Tuning a minibinder against a bacterial response regulator

The target was a bacterial response regulator, or possibly one domain of it.

Target sequence: MPKNIMIIDDEEDIRTYLMAVLEDNGFQTCTPAPEENVMDALQREQPDLVLLDIMMPQRSGISIFRDLRNTAEIEHVPVALISGIEKATGFFDGEIMPLLEGTDLTPPDGFIEKPIRIGQLLAVVEKILETKGEKGEFSD

Starting binder sequence: NSSLIAKEFAKEFKETFERNVSYDPEVLKAVKKLTLEEKDKEVHITIRAGGKDFKMTISEDKIKKAGSGMKDLVYIVVDAFFHQIKKSLAAAQ

Nothing was measured in a lab: every structure and outcome here was a computer prediction.

With Q84R, in its fourth helix, the first candidate may well have bound about as tightly as the starting design, according to the prediction. The glutamine had only grazed target E101, whereas the arginine lay against it and formed a salt bridge. The new charge pair brought no clear benefit, so the starting design remained the parent, the design on which the next substitution was made.

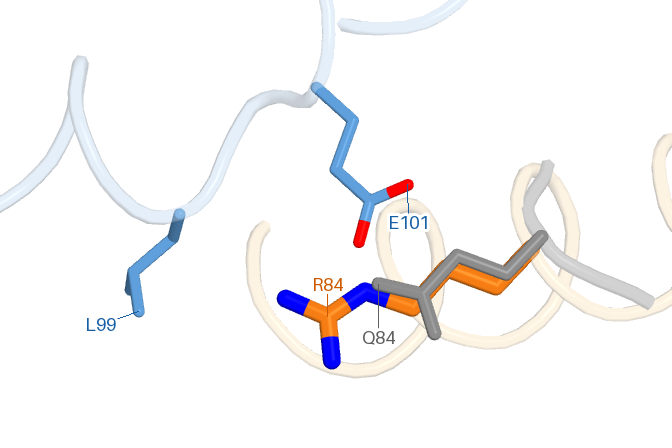
Q84R near target L99 and E101, with the old side chain in gray, the new one in orange and target residues in blue. Here and below, any dashes link polar atoms that lie close in one sampled model; the text goes by what most predictions agree on, which may be fewer bonds.

Next came D72A, also in helix 4, and the predicted outcome was a loss of affinity. The aspartate had sat against target M55, S83 and I85, hydrogen bonding to S83 and the backbone of G84. Alanine still touched M55 and I85 but could make neither bond, a likely source of the loss. Elsewhere, binder K62 changed partners and binder K65 lost its salt bridge to target E95. The aspartate stayed.

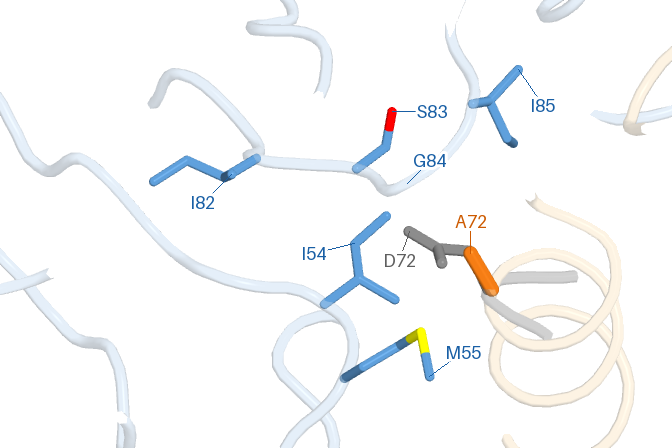
D72A beside target M55, S83, G84 and I85.

D79Q, further along helix 4, probably impaired binding, and the predicted drop was large. The aspartate had rested on target I62 and S63 while forming a salt bridge with R66. Glutamine is longer and uncharged, so it may have spoiled both the fit and the pairing. The model could not place this candidate reliably on the target, and it was discarded.

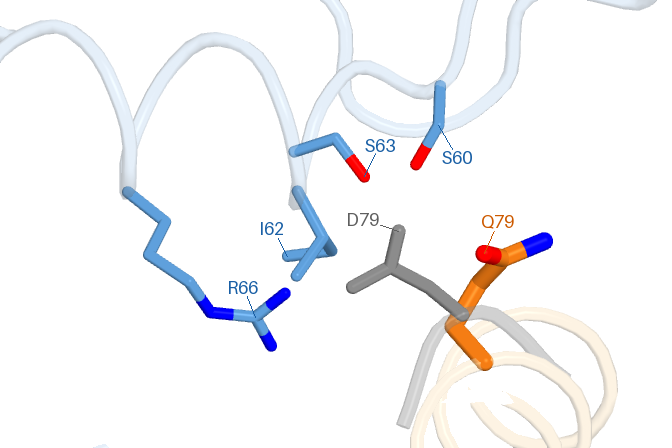
D79Q with target S60, I62, S63 and R66.

In the binder's third helix, K65P lowered predicted binding. The lysine had leaned on target F91 and paired with E95, while the proline only brushed target E86. Binder K62 also lost its contact with F91 and its hydrogen bond to the E95 backbone. Proline lacks a backbone NH, so it may have disturbed the helix as well as removing a useful side chain. The parent was kept.

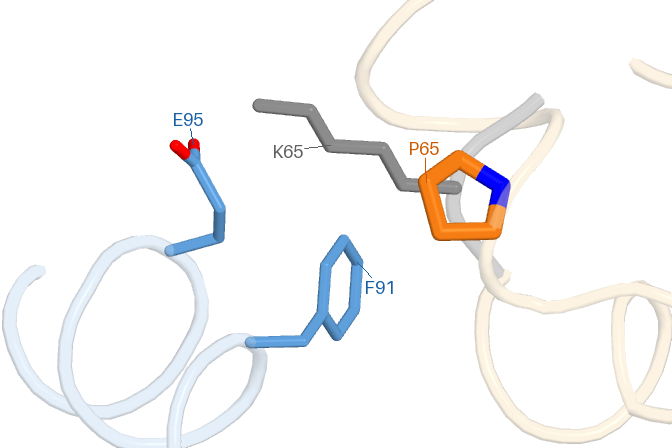
K65P next to target F91 and E95.

The computed affinity conferred by A80Y, in helix 4, roughly equalled that of the parent. Alanine had scarcely reached target L99, whereas tyrosine lay against target L100 and T103, and binder I58 and K62 picked up contacts with L99. There was evidently room for a ring, but the added contacts gave no clear advantage, and the substitution was not carried forward.

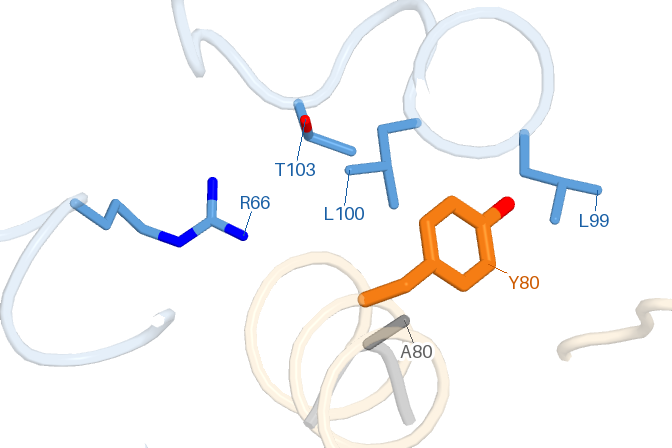
A80Y among target R66, L99, L100 and T103.

The model suggested that K62M, in helix 3, left affinity higher than before. The lysine had touched target F91 and E95, making a salt bridge with E95 and a hydrogen bond to its backbone. Methionine gave up both polar links, kept the two contacts and reached target I96 and L99 too, while binder K65 settled against E95. A flexible, nonpolar side chain apparently suited this largely greasy patch better than a charged one. This candidate became the parent.

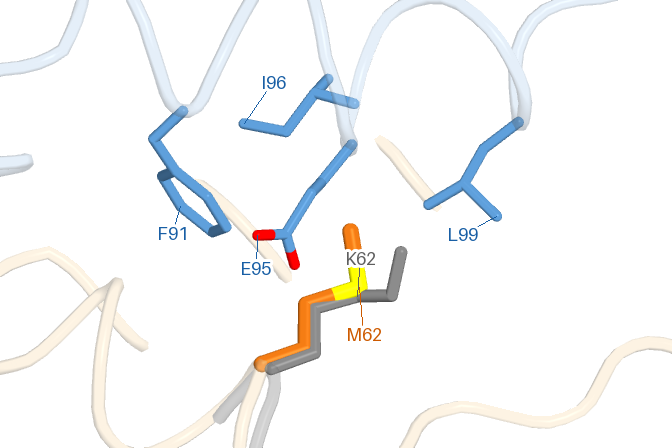
K62M with target F91, E95, I96 and L99.

With M56G, in its third strand, the binder was expected to hold the target less tightly than the new parent did. The methionine had rested on target L99, and glycine made no lasting contact. Binder H83 and K87 also lost their links to target E101. Less hydrophobic cover for L99 and a floppier strand could both have contributed, and the methionine was retained.

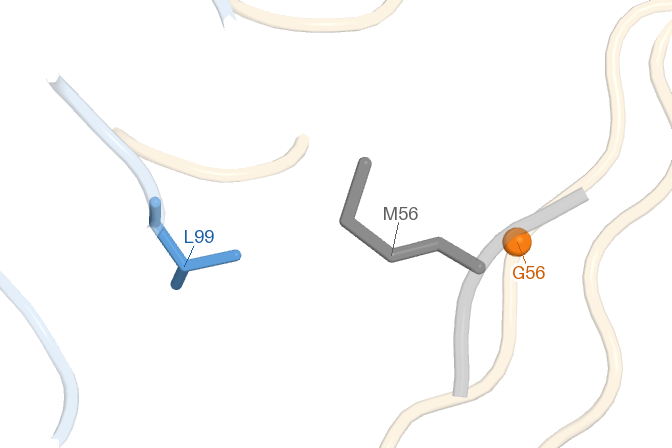
Binder substitution M56G beside target L99.

Q84R was then tried on the parent carrying K62M, and the predicted outcome was essentially no change in affinity. Again, a glancing contact between this helix 4 position and target E101 became a salt bridge. Such pairs often earn little when water competes for both charges, which may have applied here. The parent stood.

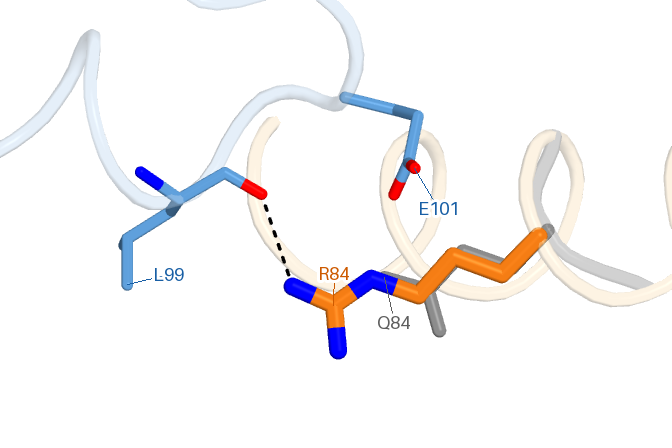
Q84R alongside target L99 and E101.

Y75H, in helix 4, probably weakened binding, by the model's estimate. Both rings lay against target M55, and binder D72 even gained a hydrogen bond to target S83, so the contacts did not explain the decline. Histidine is smaller and more polar than tyrosine and may have covered this surface less well. It was not adopted.

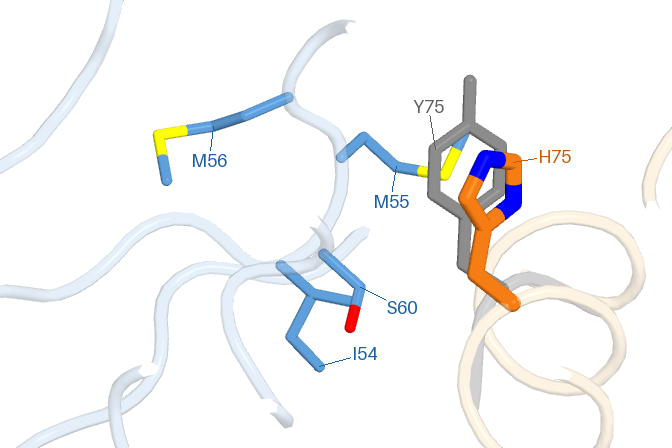
Y75H with target I54, M55, M56 and S60.

Back in helix 3, A66I reduced predicted binding. Alanine had touched target F91, and isoleucine added target I85. Binder I76 gained contacts too, but binder M56 lost target L99, and binder M62 lost both I96 and L99. The bulky, branched side chain seemed to shift the binder at the expense of its methionine contacts, and the alanine was kept.

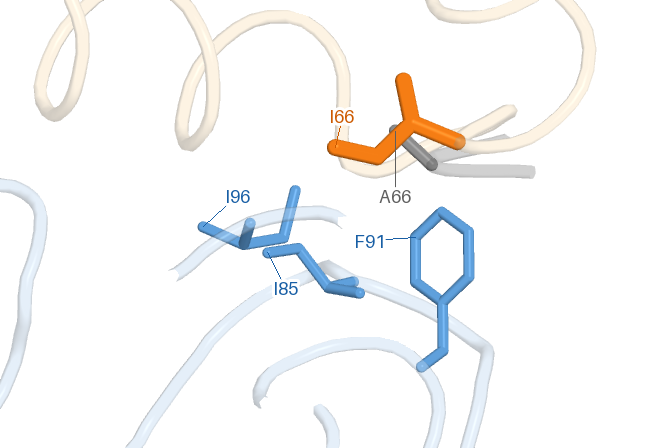
A66I near target I85, F91 and I96.

The modelled affinity conferred by Y75I trailed that of the parent. Isoleucine at this helix 4 site touched target I54 and S60 as well as M55, the tyrosine's partner. However, binder Y23 came away from target Q58, and binder K87 lost its salt bridge to target E101. Together with the histidine result, this hinted that the site preferred a large aromatic ring. The tyrosine remained.

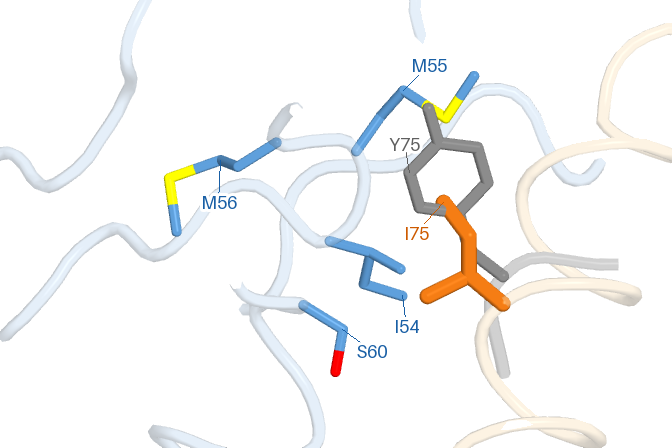
Y75I beside target I54, M55, M56 and S60.

The model indicated that D79N, in helix 4, left affinity far lower than before. In the parent, the aspartate hydrogen bonded to target S60, touched I62 and S63, and paired with R66. With asparagine, no trustworthy bound arrangement emerged. Because asparagine is nearly the same size but neutral, the result pointed to the value of the charge, or to a poor tolerance for an amide here. The candidate was dropped.

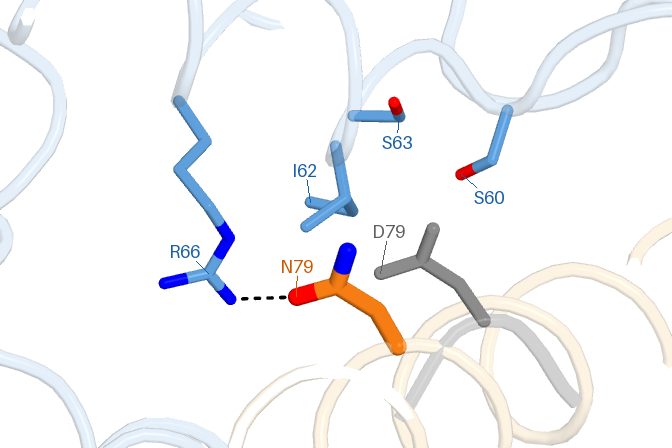
D79N near target S60, I62, S63 and R66.

With D72M, in helix 4, the binder may well have bound much less tightly, going by the prediction. Methionine kept the contacts with target M55, S83 and I85 and added I54, but lost the hydrogen bond to the G84 backbone. Binder I76 also lost target I54, and binder M62 lost target I96. Like alanine, methionine removed a polar anchor, and its bulk may have displaced neighbours too. The parent was unchanged.

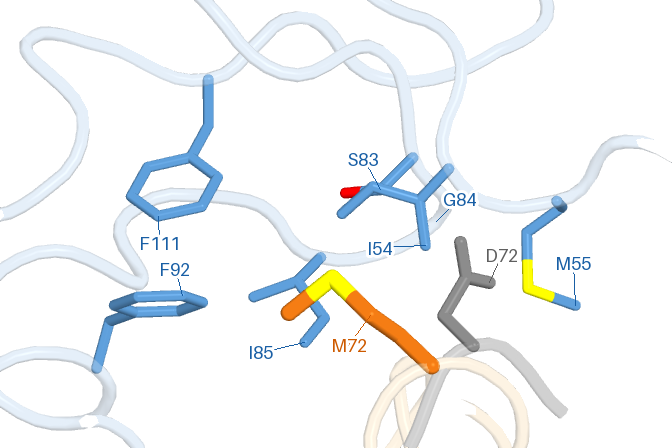
D72M among target I54, M55, S83, G84 and I85.

For N20H, in the binder's first helix, the predicted outcome was a gain of affinity. Asparagine had only skimmed target Q58. Histidine hydrogen bonded to the backbone of target M56 and P57 and lay along Q58, R59 and S60. Binder R19 and Y75 also gained hydrogen bonds, to target P57 and S60 respectively. A flat ring with polar nitrogens seemed well matched to a loop with backbone groups available for bonding. This candidate, carrying K62M and N20H, became the parent.

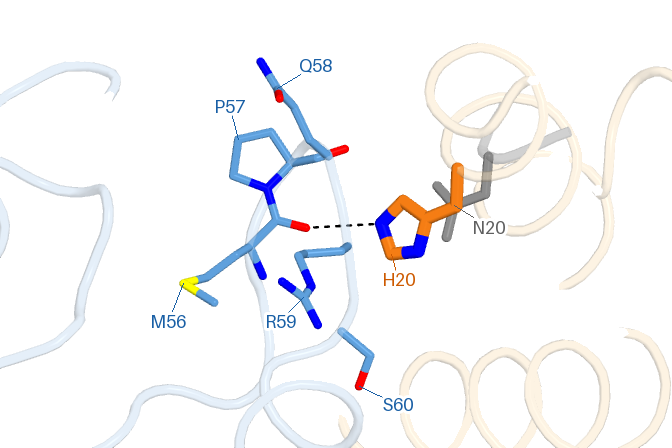
N20H with target M56, P57, Q58, R59 and S60.

K87R, in helix 4, probably made little difference to binding, as modelled. The lysine had only a faint contact with target G102, and arginine merely brushed E101 and G102. Although binder L73 gained a contact with target F91, exchanging one positive side chain for another at the fringe appeared to matter little, and the lysine stayed.

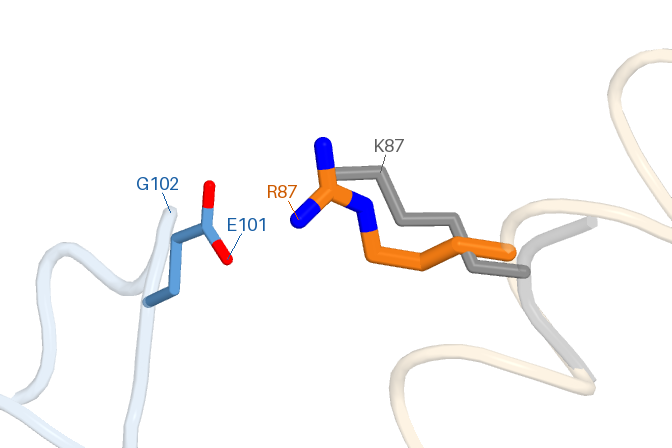
K87R next to target E101 and G102.

In the same helix, D79G lowered predicted binding. Glycine only grazed target S60 and S63, giving up the aspartate's close fit against I62 and S63, its hydrogen bond to the S63 backbone and its salt bridge with R66. Binder H83 gained a hydrogen bond to R66, which may have cushioned the loss. The decline was milder than with either amide, though the parents differed, and the substitution was not kept.

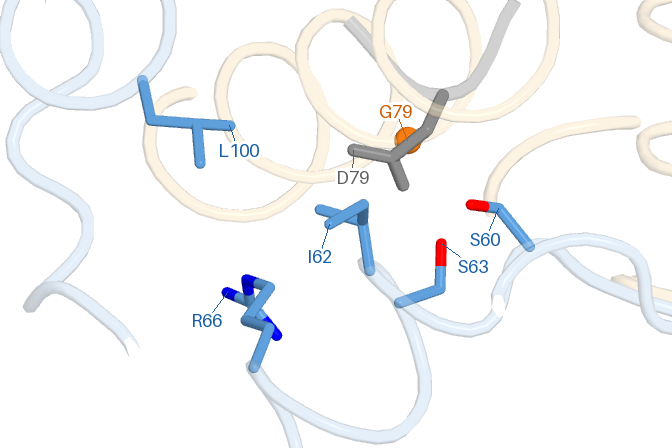
D79G with target S60, I62, S63 and R66.

The best design overall carried N20H and K62M. It had a confidently modelled interface and was predicted to bind far better than the starting design.

Final binder sequence: NSSLIAKEFAKEFKETFERHVSYDPEVLKAVKKLTLEEKDKEVHITIRAGGKDFKMTISEDMIKKAGSGMKDLVYIVVDAFFHQIKKSLAAAQ

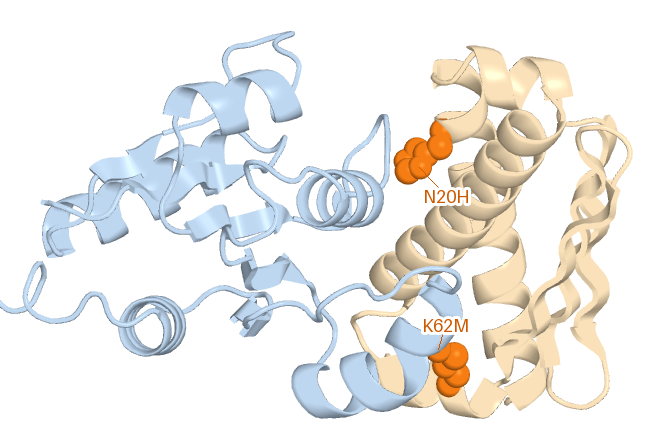
The whole final complex, with the target in pale blue, the binder in pale orange and the side chains changed by N20H and K62M as orange spheres.

Against this target, the predictions favored a binder anchored by helix 4. They preferred aspartate at binder position 79, facing target S63 and R66, and at position 72, bonding to the target G84 backbone. Between these, binder Y75 laid a large aromatic ring over target I54 and M55, while binder I76, never varied, supplied nonpolar contact with target I54, I62 and I96.

Around that core, the predictions favored methionines at binder positions 56 and 62 for the hydrophobic patch near target L99, and histidine at position 20 for the target loop from M56 to S60. Beside target F91, they preferred the binder's lysine at 65 and its small alanine at 66.

The changes to avoid were neutral replacements for either aspartate, smaller side chains at binder position 75, branched bulk at 66, proline at 65 and glycine at 56. Arginine at 84 or 87 and tyrosine at 80 were tolerated but unrewarded. Extra contacts alone were a poor guide: the predicted gains came from a flexible nonpolar side chain on the target's greasy helix and a hydrogen bonding ring on its loop.